User: The target is a response regulator receiver protein from Limimaricola.

Target sequence: MQYPVPDAAPEDRGSDPARIVIEVLARLKQLAPAGFALGLHIRFMTPRYMFEAYPAEWLEIYGREGLLMRDPTVRWAIGNHGAIRWSDFDEPEENGIFARARGFGLNHGHMRSIHQDGELSFGGFARTDREFTDREIDEIGALVQRLHDATHARETLGTEASARIHDMAVVMTRTAHPEG

Starting minibinder: MKIKKLYLTKFPEPKYTPDGKLIYFANVYDEDDHRIGDLYGVLNEDGTVTLYDYDDNEYIIDIEDVEEFKV

The predicted pose of the binder on its target:
Amino acid sequence: MQYPVPDAAPEDRGSDPARIVIEVLARLKQLAPAGFALGLHIRFMTPRYMFEAYPAEWLEIYGREGLLMRDPTVRWAIGNHGAIRWSDFDEPEENGIFARARGFGLNHGHMRSIHQDGELSFGGFARTDREFTDREIDEIGALVQRLHDATHARETLGTEASARIHDMAVVMTRTAHPEG
Amino acid sequence: MKIKKLYLTKFPEPKYTPDGKLIYFANVYDEDDHRIGDLYGVLNEDGTVTLYDYDDNEYIIDIEDVEEFKV
């Protein structure tokens, strides 16, 4: 079952982007207590901003084994707009990416993808205890849309915002500085 | 940019530079095991990797300076 992305509220577009990001990430952590990984404004598989709150050991395995390239939810996100539950994929249960993720408490989840104005943002969201409700999927979609809109320009979030994000146990990655 | 771990993964459909070098997807980690980003990489014959970021800036990494390198 696929879900459309809700429209963003107009007033949010006038707010400080760093404040919006911090506010949204805090809410996402509440809604997806087993974690998430969210890439914004992805070009050639490289996101402008990447926010990760999955268990660190899973993230290490995922990167080391190149699982991004074999992840069916990522393949779906590249070709589709909206949301899809992990349970709606027809993948082998044994030794697959979903089975391995369950070893880290990622038992239920969905992928959210935004294709808008030639820009791609997508992320996976997880909980251990139960499937997300339809309303939770819709709320996460609205929050992802807010992030997509707030980070559209080439603005940086700054050192203070990065520190506050780390305090929430969210890893923010960024592309290398042009001079660095 | 100090890199501790550098993992190169082939794309499912091979991608090449204009001069015919295989492009890899690159996972890059700093000395604190924080992910620096998802980049592109070209494995050079001289024992280096050229990494490209979101804005196509180049970073040349000597494989011998990386604690953990995997292709």
């Amino acid at each position: 079952m696929q879900y459309p992305v809700p429209d963003a509220a107009p007033e949010d577009r006038g707010s400080d982007p760093a404040r919006i990001v911090i506010e949204v990430l805090a809410r996402l952590k509440q809604l997806a207590p087993a974690g998430f990984a969210l890439g914004l404004h992805i070009r050639f598989m490289t996101p402008r901003y990447m926010f990760e709150a999955y268990p660190a050991e899973w993230l290490e395995i995922y990167g080391r084994e190149g699982l991004l390239m074999r992840d069916p939810t990522v393949r779906w996100a590249i070709g589709n707009h909206g949301a899809i539950r992990w349970s709606d994929f027809d993948e082998p249960e044994e030794n697959g990416i979903f089975a391995r993720a369950r070893g880290f408490g990622l038992n239920h989840g969905h992928m959210r993808s935004i294709h808008q104005d030639g820009e791609l943002s997508f992320g996976g969201f997880a909980r251990t205890d139960r499937e997300f409700t339809d309303r939770e999927i819709d709320e996460i979609g609205a929050l992802v849309q807010r992030l997509h809109d707030a980070t559209h320009a080439r603005e940086t979030l700054g050192t203070e915002a990065s520190a506050r994000i780390h305090d929430m146990a969210v890893v923010m990655t960024r592309t290398a500085h042009p001079e660095g | 940019m100090k890199i501790k771990k550098l993992y190169l993964t082939k794309f499912p459909e091979p991608k090449y530079t204009p001069d015919g070098k295989l492009i890899y997807f690159a996972n890059v980690y700093d000395e604190d095991d924080h992910r620096i980003g998802d980049l592109y990489g070209v494995l050079n014959e001289d024992g280096t990797v050229t990494l490209y970021d979101y804005d196509d800036n180049e970073y040349i990494i000597d494989i011998e300076d990386v604690e953990e390198f995997k292709v």

Expert: All structures and shifts in binding discussed here are computational predictions, unconfirmed by measurement.

User: The binder's loop residue Arg35 forms a salt bridge with Glu52 on a target strand. Is binding gained or reduced with Arg35Lys?

Expert: Neither; predicted binding is about the same. Lysine keeps the bridge, suggesting that either positive side chain serves, and binder Asp55 gains one to target Arg154. The starting design stays.

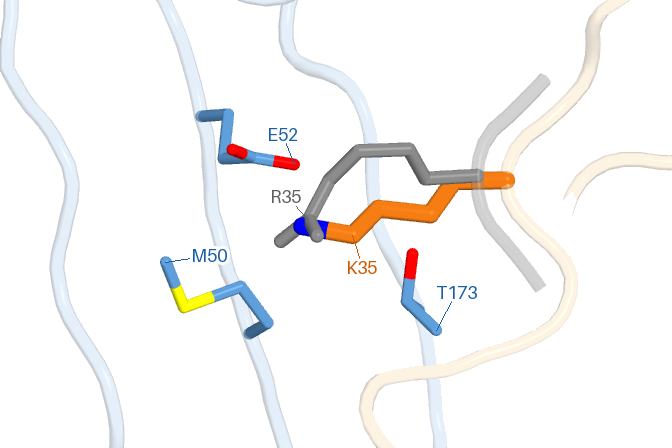
Arg35Lys near target Met50, Glu52 and Thr173, with the old side chain gray, the new one orange and target residues blue. The close-ups each come from a single predicted structure, whose polar contacts are dashed; the text follows the consensus of the predictions, so the two can differ.

User: Lys5, on the binder's first strand, pairs with Glu60 on a target helix. What's the verdict on Lys5Arg?

Expert: Neutral in the prediction, so Lys5 stays. Arginine preserves the salt bridge but sits near the target's positive Arg64, while binder Tyr7 loses its hydrogen bond to target Glu60. The larger cation apparently offers no net advantage.

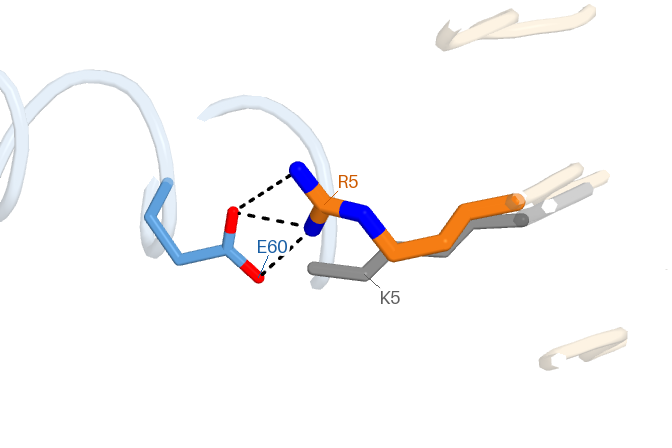
Lys5Arg beside target Glu60.

User: Tyr40, on the binder's third strand, only grazes target Arg43 and Thr46. In the model, does Tyr40Val tighten or loosen the complex?

Expert: Neither; the modelled complex is about as tight, and Tyr40 is retained. Valine just brushes target Phe44 and Thr46, and binder His34 gains a hydrogen bond to target Arg174. The ring probably contributes little here.

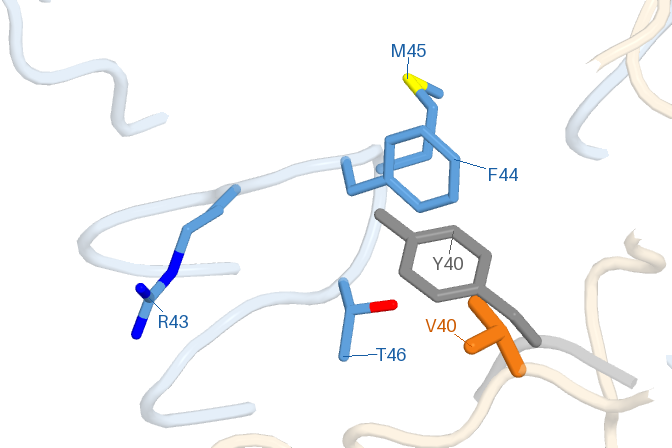
Tyr40Val with target Arg43, Phe44, Met45 and Thr46.

User: Asn27, on the binder's second strand, rests against Gly63 in a target helix. Is binding gained or reduced with Asn27Ile?

Expert: Reduced, by prediction, so the change is dropped. The mutant has no reliable placement on the target, leaving no contacts to explain the loss.

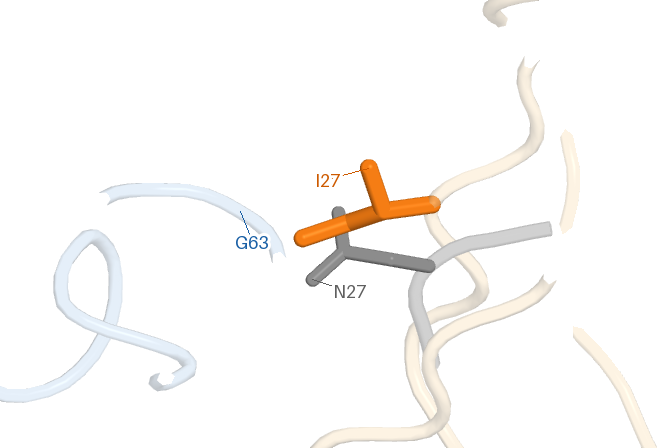
Asn27Ile beside target Gly63.

User: Gly37, in a binder loop, scarcely reaches target Thr173. What's the verdict on Gly37Ile?

Expert: Favourable: predicted binding improves greatly, making this the best design so far. Isoleucine settles against Met50 on a target strand, and the binder shifts. Its Tyr29 now meets target Glu60, while its Arg35 lies against target Leu59 and hydrogen-bonds to that residue's backbone. Replacing flexible glycine may steady the loop, so the gain need not come from the Met50 contact itself.

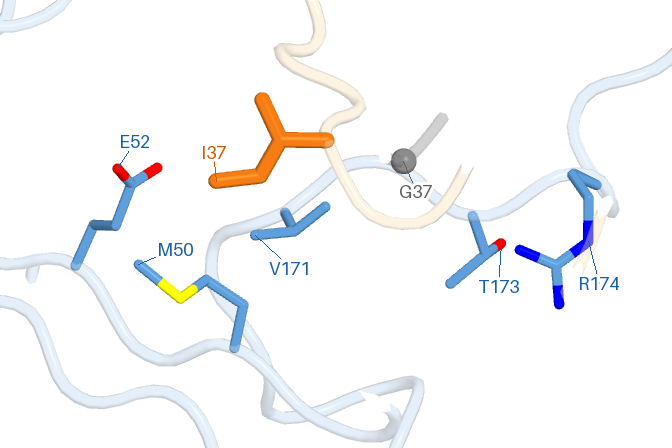
Gly37Ile with target Met50, Glu52, Thr173 and Arg174.

User: With Ile37 in place, binder Asn27 still touches target Gly63. Does Asn27Ile now tighten or loosen the modelled complex?

Expert: Neither; it is essentially unchanged, and Asn27 stays. Isoleucine keeps the Gly63 contact. Binder Thr9, Phe11 and Phe25 lose target Met69, while binder Lys10 picks it up and Thr9 reaches target Leu68. Tolerance for this change seems to depend on the surrounding design.

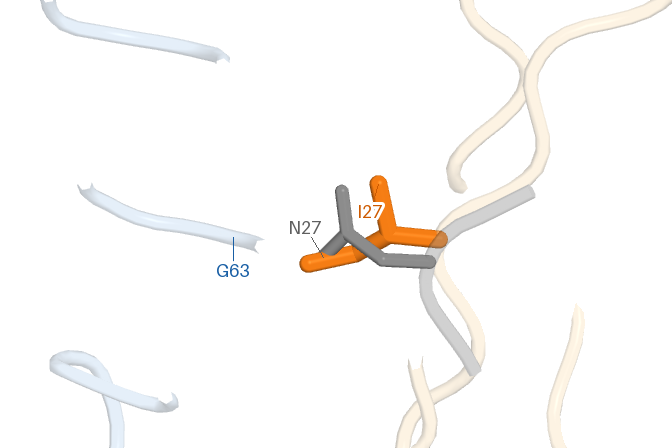
Asn27Ile next to target Gly63.

User: Binder Arg35 lies against target Glu52 and Leu59, with a salt bridge to the former and a hydrogen bond to the latter's backbone. Is binding gained or reduced with Arg35Met?

Expert: Sharply reduced in the prediction, so Arg35 stays. No dependable bound arrangement emerges. Methionine is long but uncharged, and since lysine is tolerated in the starting design, the missing positive charge is the likely cause.

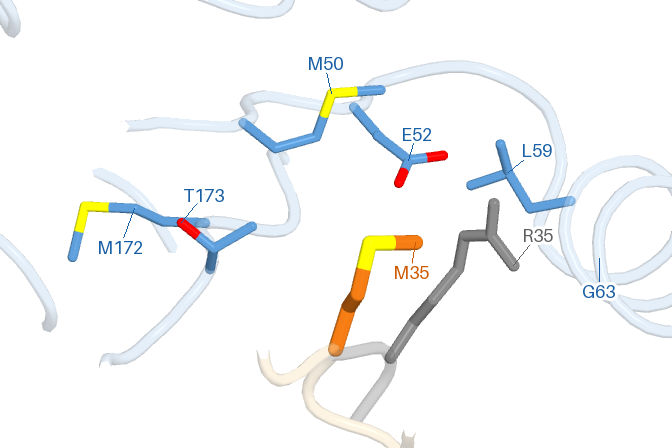
Arg35Met with target Met50, Glu52 and Leu59.

User: Phe25, on the binder's second strand, nestles among target Met45, Leu68 and Met69. What's the verdict on Phe25Asn?

Expert: Favourable: computed binding improves, and this becomes the best design so far. Asparagine keeps only the Met69 contact. Binder Tyr54 gains a hydrogen bond to the backbone of target His41, while binder Glu68 loses a salt bridge to target Arg64. These contacts don't readily explain why giving up hydrophobic packing helps.

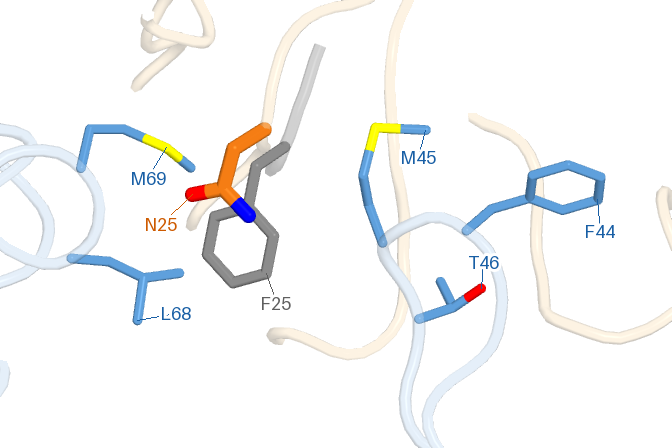
Phe25Asn with target Met45, Leu68 and Met69.

User: In the binder's loops, Lys10 skims target Met69, while Asp38 lies against target Arg174 and Thr175, hydrogen-bonding to the latter's side chain and backbone. Do Lys10Leu and Asp38Lys together tighten or loosen the complex?

Expert: They loosen the modelled complex, and neither is kept. Leu10 still only skims Met69, and Lys38 hardly reaches target Thr46 and Ala176. The binder shifts, bringing its Ile23 onto target Phe44 and its Leu39 onto target Arg43 and Phe44. Its Tyr29 and Arg35 let go of target Glu60 and Leu59, respectively. Lysine may be unwelcome in this arginine-rich region, but neither change is tested alone.

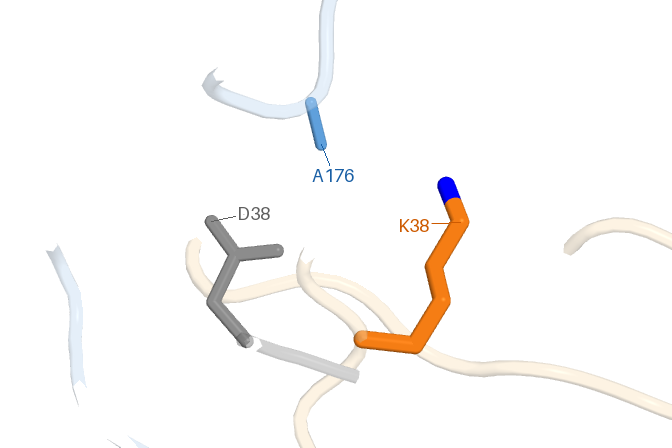
Asp38Lys near target Ala176, with the old binder laid onto the new pose.

User: Binder Asn27 touches target Gly63, and the binder's loop residue His34 has no steady partner. Is binding gained or reduced with Asn27Val plus His34Asn?

Expert: Gained, by prediction, and both enter the best design so far. Val27 stays on Gly63, while Asn34 meets the target's helical Val170 and Arg174, hydrogen-bonding to the arginine. Binder Tyr7 and Ile37 add packing against target Glu60 and Glu52, respectively, though binder Tyr54 loses its bond to target His41. The asparagine's new foothold may help, but the credit can't be divided.

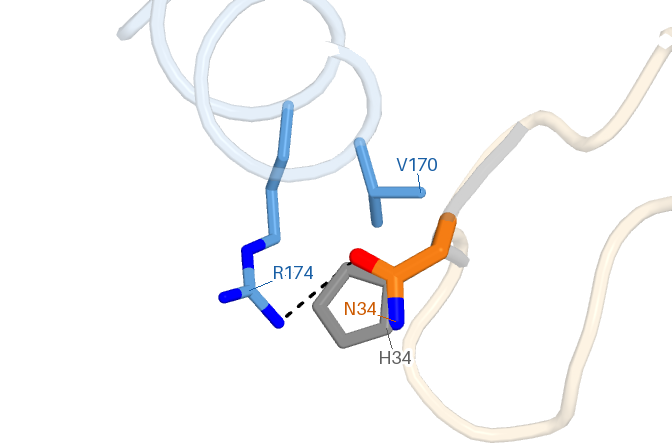
His34Asn near target Val170 and Arg174, with the old binder laid onto the new pose.

User: Binder Val27 sits on target Gly63. Lys70, on the binder's sixth strand, leans on target Arg64 and hydrogen-bonds to its backbone. What's the verdict on Val27Ala with Lys70Arg?

Expert: Unfavourable, with much weaker predicted binding, so both are discarded. Ala27 still touches Gly63, and Arg70 keeps the hydrogen bond but not the packing. The binder shifts: its Asn34 leaves target Val170, its Ile37 leaves target Glu52, and its Arg35 loses the bond to target Leu59. Either change could disturb how the strands sit against the target helix.

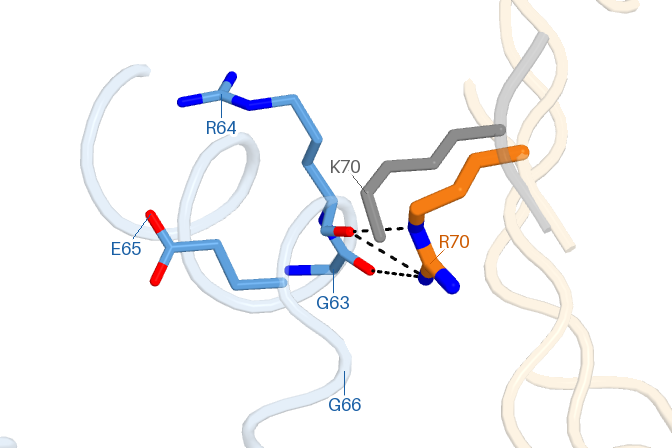
Lys70Arg with target Gly63, Arg64, Glu65 and Gly66.

User: Binder Asp38 now only brushes target Thr46, Pro47, Arg48 and His166. In the model, does Asp38Ile tighten or loosen the complex?

Expert: It tightens the modelled complex, giving the best design so far. Ile38 hydrogen-bonds to target Thr46 through its own backbone. Binder Lys15, Arg35 and Leu39 gain packing against target Phe44, Met50 and Arg43, respectively, while binder Tyr29 and Arg35 release target Glu60 and Leu59. The side chain probably acts indirectly, perhaps favouring a backbone shape that fits the target's loop.

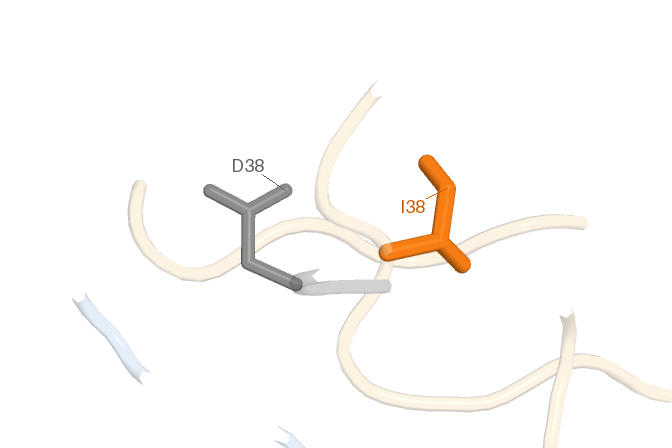
Asp38Ile, with the old binder laid onto the new pose and no target residue near enough to draw.

User: Binder Ile37 rests on target Met50. Is binding gained or reduced with Ile37Ala?

Expert: Neither; predicted binding holds about level, and Ile37 stays. Alanine only grazes target Pro47 and Glu52. Binder Arg35 trades target Met50 for packing against Glu52 and a bond to Leu59's backbone, and binder Tyr29 regains target Glu60. Binder Ile23 loses target Phe44, and binder Ile38 loses its bond to target Thr46. Bulk seems dispensable here, consistent with the earlier gain coming from replacing glycine.

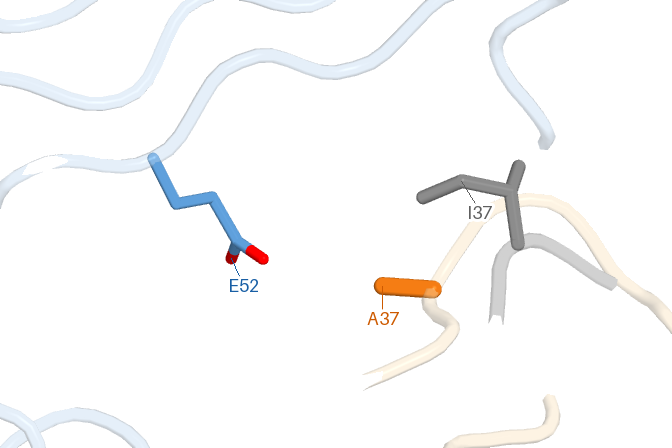
Ile37Ala near target Glu52, with the old binder laid onto the new pose.

User: Asp55, in a binder loop, forms a salt bridge with Arg48 on a target strand. What's the verdict on Asp55Glu?

Expert: Neutral. Computed binding is about the same, so Asp55 stays. Glutamate makes the same bridge, suggesting that the site accepts either length of acidic side chain.

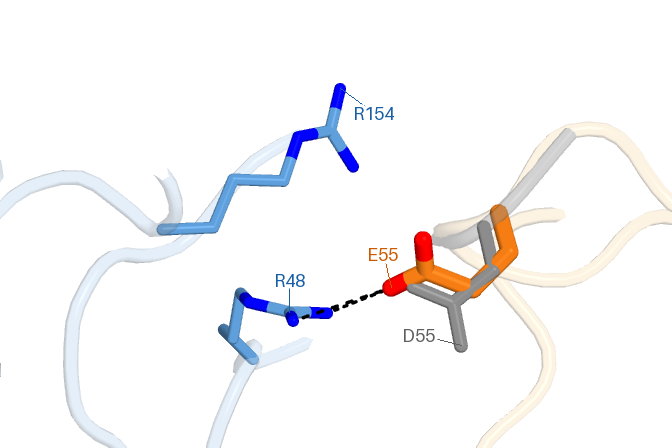
Asp55Glu with target Arg48 and Arg154.

User: Binder Arg35 touches target Met50 and pairs with Glu52. The binder's loop residue Tyr54 fits against target Arg43, Thr46, Pro47 and Arg48, hydrogen-bonding to the target backbone at His41, Arg43 and Thr46. Do Arg35Val and Tyr54Glu together tighten or loosen the complex?

Expert: They loosen the modelled complex greatly, and neither is kept. The mutant can't be placed with confidence. Valine removes the charge facing Glu52 and glutamate removes a well-packed ring. Both could matter, though the Arg35Met result suggests that losing the charge might be enough.

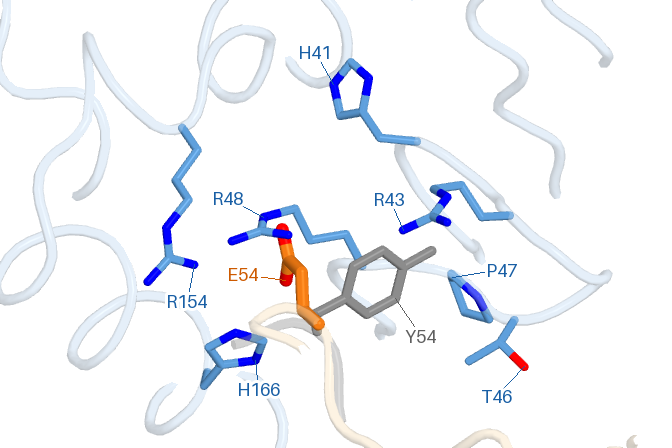
Tyr54Glu with target His41, Arg43, Thr46, Pro47 and Arg48, the mutant laid onto the earlier design's pose.

User: Which design is best overall?

Expert: The one carrying Phe25Asn, Asn27Val, His34Asn, Gly37Ile and Asp38Ile. It is predicted to bind far better than the start, with a confidently modelled interface.

Final sequence: MKIKKLYLTKFPEPKYTPDGKLIYNAVVYDEDDNRIIILYGVLNEDGTVTLYDYDDNEYIIDIEDVEEFKV

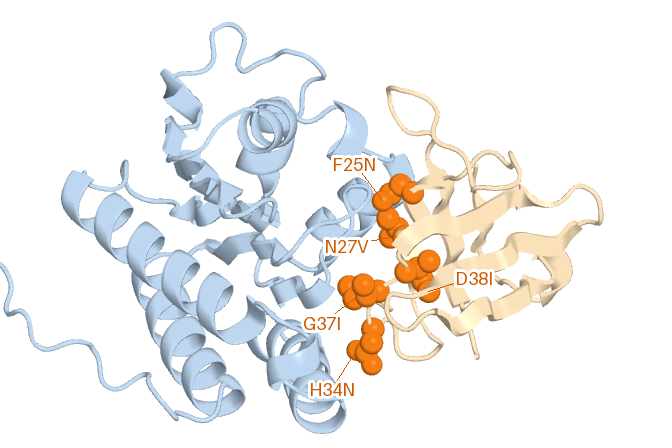
The final complex, with the target pale blue, the binder pale orange and side chains that differ from the start as orange spheres.

User: What does this target want from a binder?

Expert: The predictions favour a positive side chain at binder position 35, facing target Glu52. Nearby, they favour isoleucine or alanine over glycine at 37, and isoleucine at 38, whose backbone bonds to target Thr46. Asparagine beats phenylalanine at 25, beside target Met69. Valine at 27 and asparagine at 34 are favoured as a pair.

The modelled interface also rests on binder Tyr54 along the target's His41 to Arg48 stretch, and on binder Phe11, Ile23 and Leu39 around target Phe44. Binder Tyr7 and Lys70 meet the target helix bearing Arg64. None of these is changed alone, so their importance is inferred from contacts. Lysine or arginine at 5 suits target Glu60, and either acid at 55 suits target Arg48.

Above all, the predictions argue against losing the charge at 35. They also disfavour Val27Ala with Lys70Arg, Lys10Leu with Asp38Lys, and Arg35Val with Tyr54Glu, while isoleucine at 27 is neutral at best.